Interviewer: How does a small helical binder hold a surface where greasy side chains lie among charges of both signs? That is the problem posed by this site on the AP complex subunit sigma from Mesangiospermae.

The target sequence is: MIQAVMVISTQGKPRLLKFYNFQPPEKHQELVRGVFQLLSARPENVSNFVEADAIFGPGAKLVYKHLATLYFVFIFDSSENELAMLDLVQVFVETLDRCFKNVCELDIVFNFNKLHTILDEMILGGQVIETSSEQIVKSVEEIARLEKQSSTASIIPKSISDRFSR

The starting binder is: GSAEAEEFLEYARENDPDEADFYEALLDRIEREGRELLEQYTGFMREYMLQVFEGDEEAADLFFDAVEALAQ

Computed backbone of the complex, before any changes:
Amino acid sequence: MIQAVMVISTQGKPRLLKFYNFQPPEKHQELVRGVFQLLSARPENVSNFVEADAIFGPGAKLVYKHLATLYFVFIFDSSENELAMLDLVQVFVETLDRCFKNVCELDIVFNFNKLHTILDEMILGGQVIETSSEQIVKSVEEIARLEKQSSTASIIPKSISDRFSR
Amino acid sequence: GSAEAEEFLEYARENDPDEADFYEALLDRIEREGRELLEQYTGFMREYMLQVFEGDEEAADLFFDAVEALAQ
Repeated sequence: MIQAVMVISTQGKPRLLKFYNFQPPEKHQELVRGVFQLLSARPENVSNFVEADAIFGPGAKLVYKHLATLYFVFIFDSSENELAMLDLVQVFVETLDRCFKNVCELDIVFNFNKLHTILDEMILGGQVIETSSEQIVKSVEEIARLEKQSSTASIIPKSISDRFSR
Repeated sequence: GSAEAEEFLEYARENDPDEADFYEALLDRIEREGRELLEQYTGFMREYMLQVFEGDEEAADLFFDAVEALAQ
């Protein structure tokens, strides 16, 4: 299963953390620091695949992609195919690039809900459910459209609150 | 911008210098885009920033005062 997705700055600061198996919140900083130390020590000419046993326990692995000021990281166990996970990181980055012009740290922070929606369209309970960036973008845009309709509807009909006003 | 933003950024440069430029860029974007950005800015963003300021209530208070002032 996929255990976690992280977006970490080149300064080692978390920009997005999503865990598919439970990690106590007090451990999150330790996990991020461990991942950052693994990534920041690597030369650019090596594989983007890393053994992560020391951080996440036996059999744990991670793949990453470095773009601009960000590391995009998927952590997974030995049940997942390594090449498929490398492809999945690429799908995630391509989806972000399609959704945002020149993806940067600010886009991650201001669009946190949308990033979680993107991940939810790709991964359910640690299992990959979609690998087409085109289909992911289409689904995410439809969800965003429906959310705007729901927000507008809740603003307009105030009859329930009026009826229970004393 | 605002006096609240300058106070937060001064605090951040002293106490979290590695992140000061990021915080400044974040506040600059809030100032430029104003209320429209904050209508999209959810309680989830607030929870993220509180996690960033873990254990430093002064940083969190100063930051959210700056955000509110810049969005006026």

Designer: It has to cover the nonpolar groups while leaving the charges with partners or water. None of these binders has been made or assayed; every structure and binding effect is a prediction.

Interviewer: The first round substitutes E19→D and F44→V in the binder. Could that cost it some grip?

Designer: Yes, the predicted grip loosens. E19 forms a salt bridge with target R15, and F44 rests against target F112 and N113. Both replacements are smaller, but the variant has no reliable pose to show which matters. The starting design remains the running best.

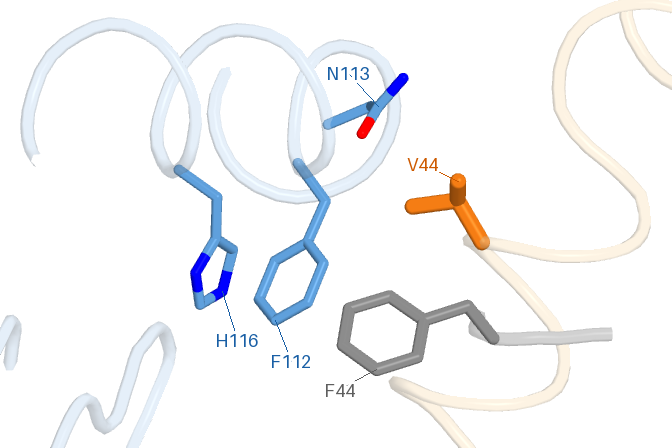
F44→V beside target F112, N113 and H116, with the old side chain gray, the new orange and target residues blue, as in all close-ups. In every panel, a dashed line is a polar contact in that particular model; the text counts only contacts that most of the models share.

Interviewer: Does M45→N, in the third helix, hurt binding?

Designer: No, it is predicted to help, and is kept. Methionine only grazes target V109; asparagine grazes target R163 and F164 as the binder shifts. Such faint contacts don't explain the gain.

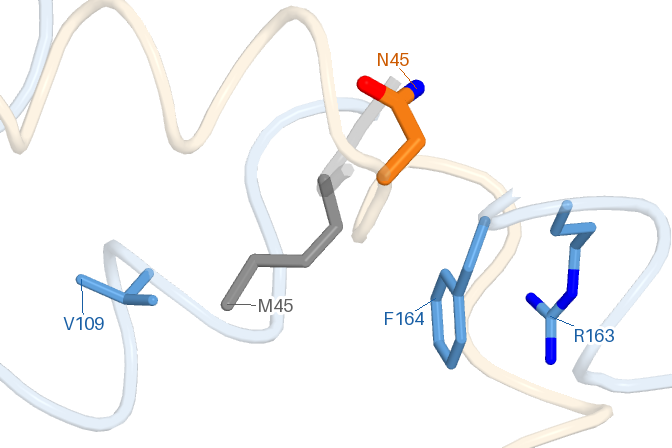
M45→N with target V109, R163 and F164.

Interviewer: I need a binder at least as good as the running best. Does Q51→E, V52→A, E57→R and F64→K clear that bar?

Designer: No, it falls far short in the prediction. Q51's hydrogen bond to the backbone of target L17 disappears, as does F64's contact with target F164. Glutamate lacks glutamine's amide donor, which may matter, but four substitutions share the blame.

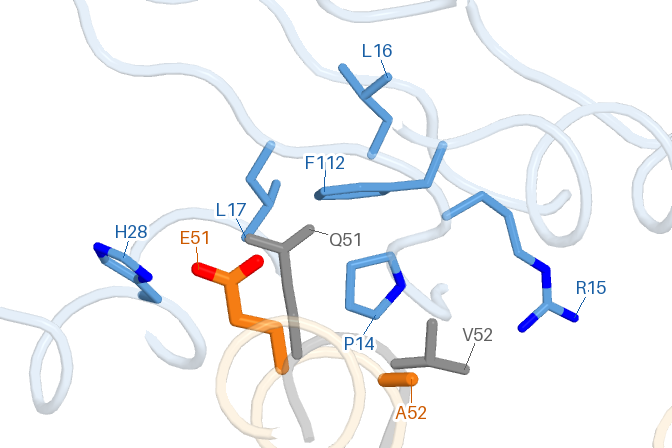
Q51→E and V52→A near target P14, R15, L17 and H28.

Interviewer: Could E33→N with E39→F loosen the grip?

Designer: No, the modelled grip tightens, and both carry forward. Binder position 33, previously without a steady partner, now meets target F110, while F39 only brushes target S154. Shedding two negative charges could also contribute.

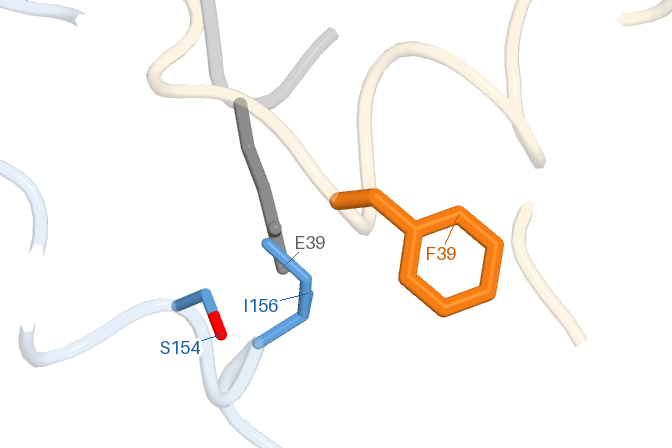
E39→F near target S154 and I156, with the old binder laid onto the new pose.

Interviewer: Does F64→K with E68→L, in the fourth helix, hurt?

Designer: No, predicted binding is essentially unchanged, so the running best stays. Lysine gives up the contact with target F164, and L68 finds no partner. That aromatic contact appears dispensable here.

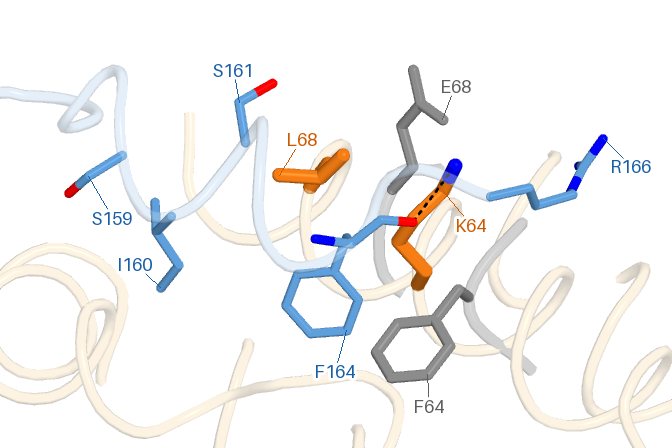
E68→L and F64→K near target I160, S161, F164 and R166.

Interviewer: Does D16→E with L37→E measure up to the running best?

Designer: No, it is predicted to fall well below. Binder residue 16 keeps its salt bridge to target K13, but loop residue 37 loses target F110. An acid may be unwelcome near that ring, though the pair leaves this uncertain.

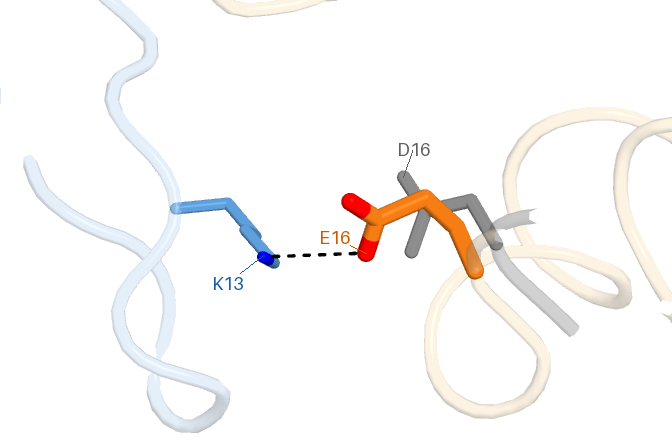
D16→E with target K13.

Interviewer: Could E19→L and L26→I cost some grip?

Designer: Yes, a great deal in the model, and no trustworthy pose emerges. Leucine cannot replace E19's salt bridge to target R15. L26 lies against target L106, V109 and F110, where isoleucine's earlier branch might fit differently. Either could be responsible.

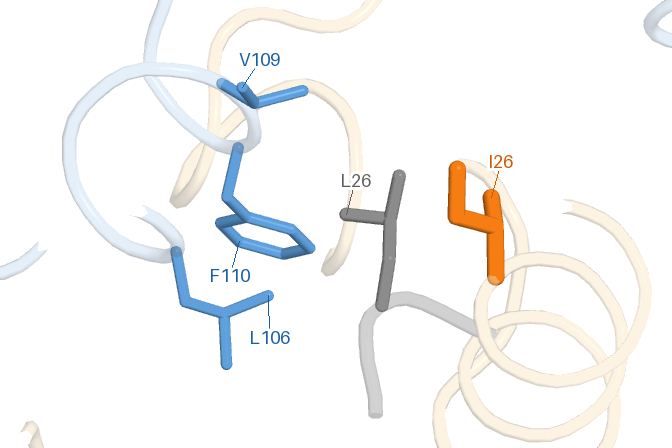
L26→I near target L106, V109 and F110, with the variant laid onto the earlier pose.

Interviewer: Do L38→V and N45→L hurt binding?

Designer: Yes, badly, by prediction. The shorter valine loses target I160, and L45 hardly reaches target V109. The binder moves, and Y48 gains hydrogen bonds but loses target F112, while F44 trades target F110 for F112. New hydrogen bonds evidently guarantee nothing.

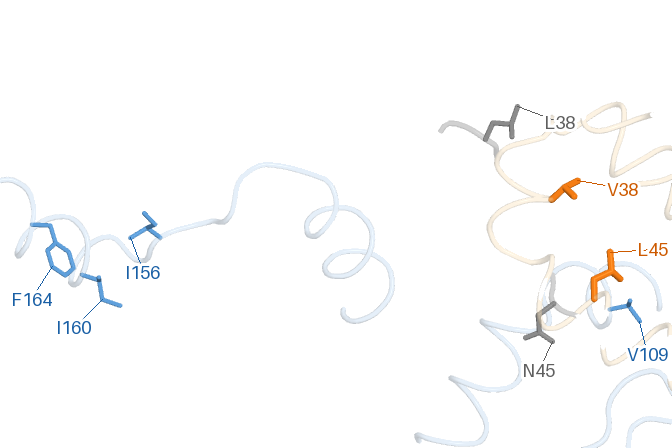
N45→L and L38→V with target V109, I156, I160 and F164.

Interviewer: Is a variant with E19→D, L37→E, F53→M and A60→V at least as good as the running best?

Designer: No, it is computed to be far worse, with no dependable pose. F53 and A60 have no steady target contacts, though they could support the fold. Glutamate at 37 features in a second large loss, which is suggestive without isolating it.

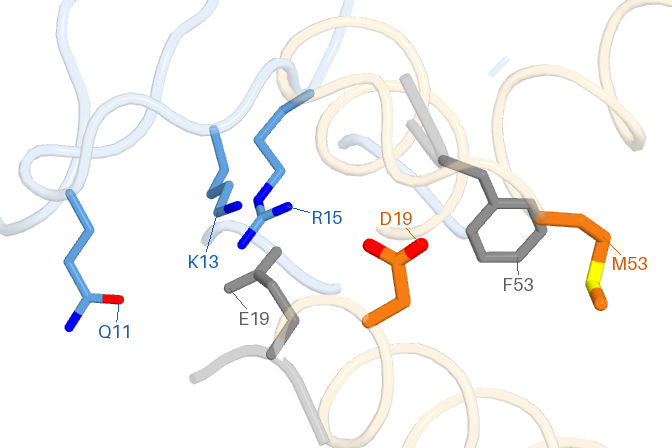
E19→D and F53→M with target Q11, K13 and R15, the variant laid onto the earlier pose.

Interviewer: Could D16→E, F22→L, L38→I and V67→A weaken the hold?

Designer: No, the predicted hold stays as before, and none is adopted. L22 keeps target E105 and L106 but loses R15 and V109, while I38 reaches target F110, perhaps compensating. E16 still pairs with target K13. Its tolerance here points to L37→E in their earlier joint loss.

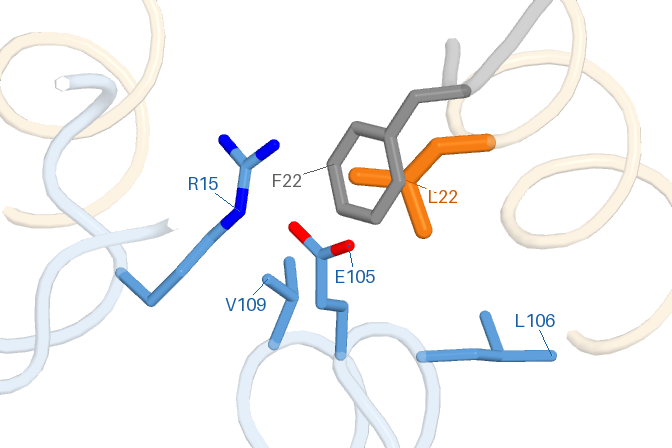
F22→L with target R15, E105, L106 and V109.

Interviewer: Does Q51→V with F64→D hurt?

Designer: Yes, predicted binding drops sharply. Valine touches target P14 and L17 but cannot make glutamine's hydrogen bond, and D64 loses target F164. Since lysine was tolerated at 64, I suspect position 51, though aspartate may carry its own cost.

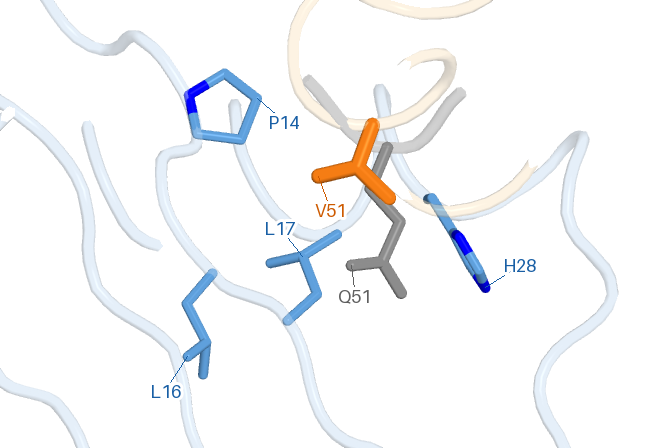
Q51→V with target P14, L16, L17 and H28.

Interviewer: Does L37→R alone meet the standard of the running best?

Designer: Yes, it matches it in the prediction, without replacing it. Arginine loses the contact with target F110, just as glutamate did. So the trouble with glutamate is plausibly its negative charge, rather than the missing leucine.

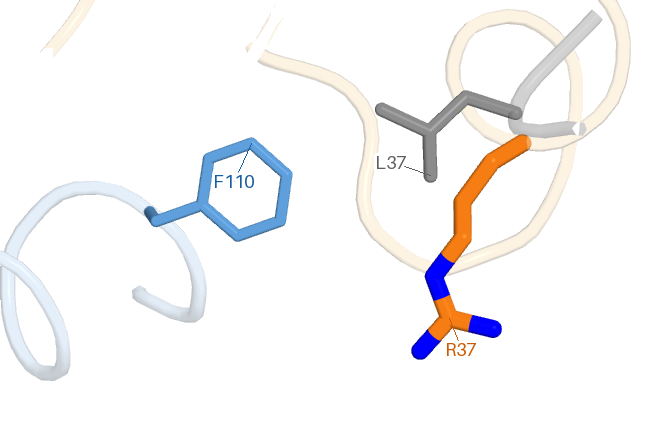
L37→R with target F110.

Interviewer: Could E19→D, E36→N, L37→R and N45→Q cost any grip?

Designer: No, the computed grip tightens, and all four are kept. D19 retains the contact with target K13 and the salt bridge to R15, so aspartate can serve here despite appearing in two earlier losses. The other three make no steady target contact. The binder becomes less negative, but the contacts don't explain the improvement.

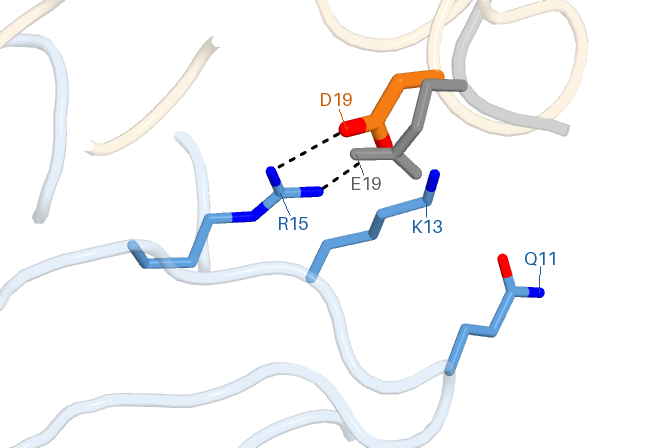
E19→D with target Q11, K13 and R15.

Interviewer: Does L26→I by itself hurt?

Designer: Yes, it is predicted to hurt. Isoleucine keeps target V109 and F110 but loses L106. The binder shifts, breaking its R29 salt bridge to target D107 and its N33 contact with target F110. Leucine's shape seems to seat the whole second helix.

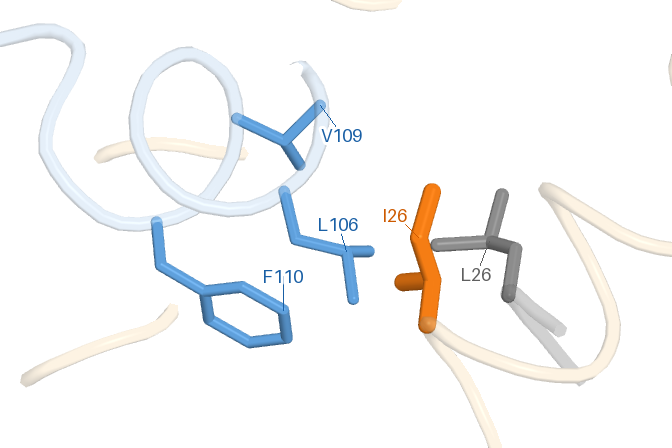
L26→I with target L106, V109 and F110.

Interviewer: Does D18→N with Q51→F clear the bar?

Designer: No, it falls short in the model. Position 18 barely meets the target either way. F51 spreads over target P14, R15, L16, L17 and V32, but forfeits the hydrogen bond to L17. Broader contact apparently doesn't make up for it, although N18 could contribute.

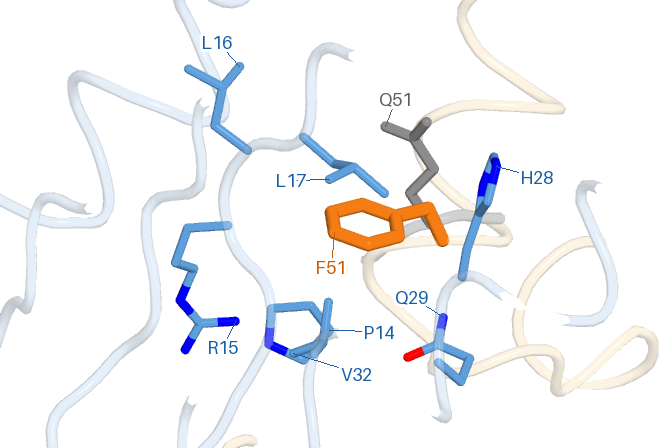
Q51→F with target P14, R15, L16, L17, H28, Q29 and V32.

Interviewer: Could L38→A and Y48→W loosen the grip?

Designer: No, it is expected to tighten, and both carry forward. Y48 leans on target F112; tryptophan keeps that, adds V109 and hydrogen-bonds to the backbone of target P14. Its larger ring offers more nonpolar surface along with an NH donor. A38 also gains target F110, so the credit is shared.

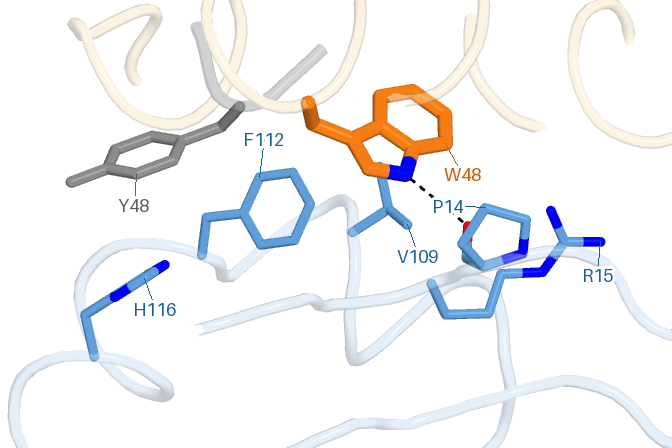
Y48→W with target P14, R15, V109, F112 and H116.

Interviewer: Do Q45→N and W48→Y hurt binding?

Designer: Yes, predicted binding weakens. Either amide at 45 touches target F112. Tyrosine still reaches target V109 and F112, but its hydrogen bond goes to the backbone of R15 instead of P14, and the pose shifts. This supports tryptophan without isolating it.

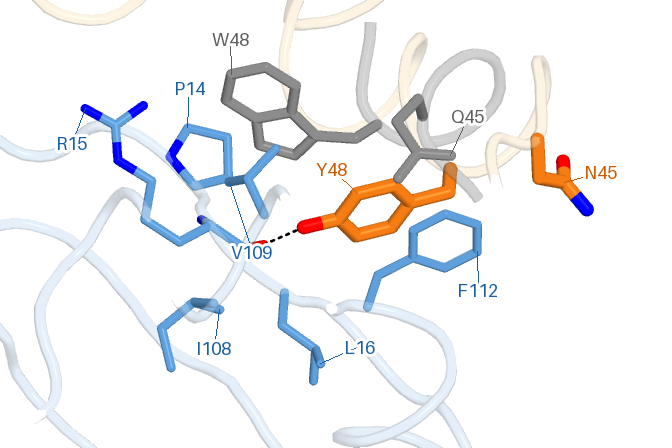
W48→Y and Q45→N near target P14, R15, V109 and F112.

Interviewer: Does F22→Y, A38→R, F64→Y and E68→D equal the running best?

Designer: No, it is predicted to be far worse, and docks differently. Position 22 leaves target R15, E105, L106 and V109 for P157 and I160, while 38 leaves target F110 for a salt bridge with D87. Perhaps the added hydroxyl or bulky arginine doesn't fit the original site.

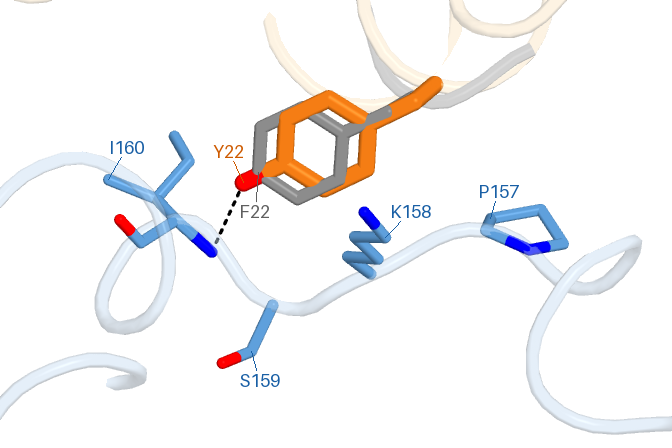
F22→Y near target P157, K158, S159 and I160, with the old binder laid onto the new pose.

Interviewer: Could Q51→A cost some grip?

Designer: Yes, the predicted grip loosens greatly. Glutamine lies against target L17 and H28, hydrogen-bonding to both; alanine scarcely reaches them. This lone substitution shows that the side chain matters, and every replacement tried there loses the bond to L17.

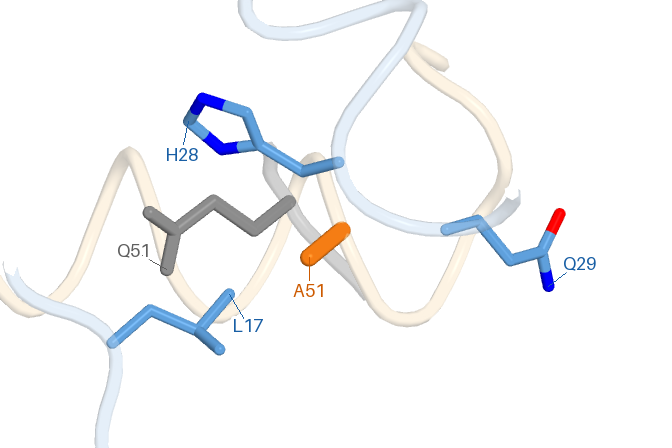
Q51→A with target L17, H28 and Q29.

Interviewer: Which design is best overall?

Designer: The one carrying E19→D, E33→N, E36→N, L37→R, L38→A, E39→F, M45→Q and Y48→W. It is predicted to bind far better than the start, with a confidently modelled interface.

Its sequence is: GSAEAEEFLEYARENDPDDADFYEALLDRIERNGRNRAFQYTGFQREWMLQVFEGDEEAADLFFDAVEALAQ

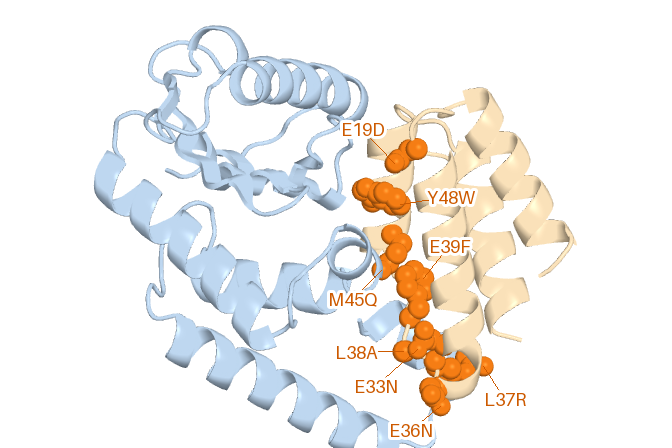
The final complex, target pale blue and binder pale orange, with side chains that differ from the start as orange spheres.

Interviewer: What does this target want from a binder?

Designer: The predictions favor nonpolar cover for target L106, V109, F110 and F112. Binder F22 and L26 supply the centre, I30, N33, A38 and F39 surround target F110, and F44 and W48 cover target F112, with the tryptophan also bonding to target P14.

Around that, they favor matched polar partners: acids at binder 16 and 19 for target K13 and R15, arginine at 29 for target D107, and especially glutamine at 51 for target L17 and H28.

They argue against replacing Q51 or putting isoleucine at 26 and, less certainly because other substitutions came along, against glutamate at 37 or tyrosine at 22. Extra contacts are no sure gain when they displace a well-placed hydrogen bond.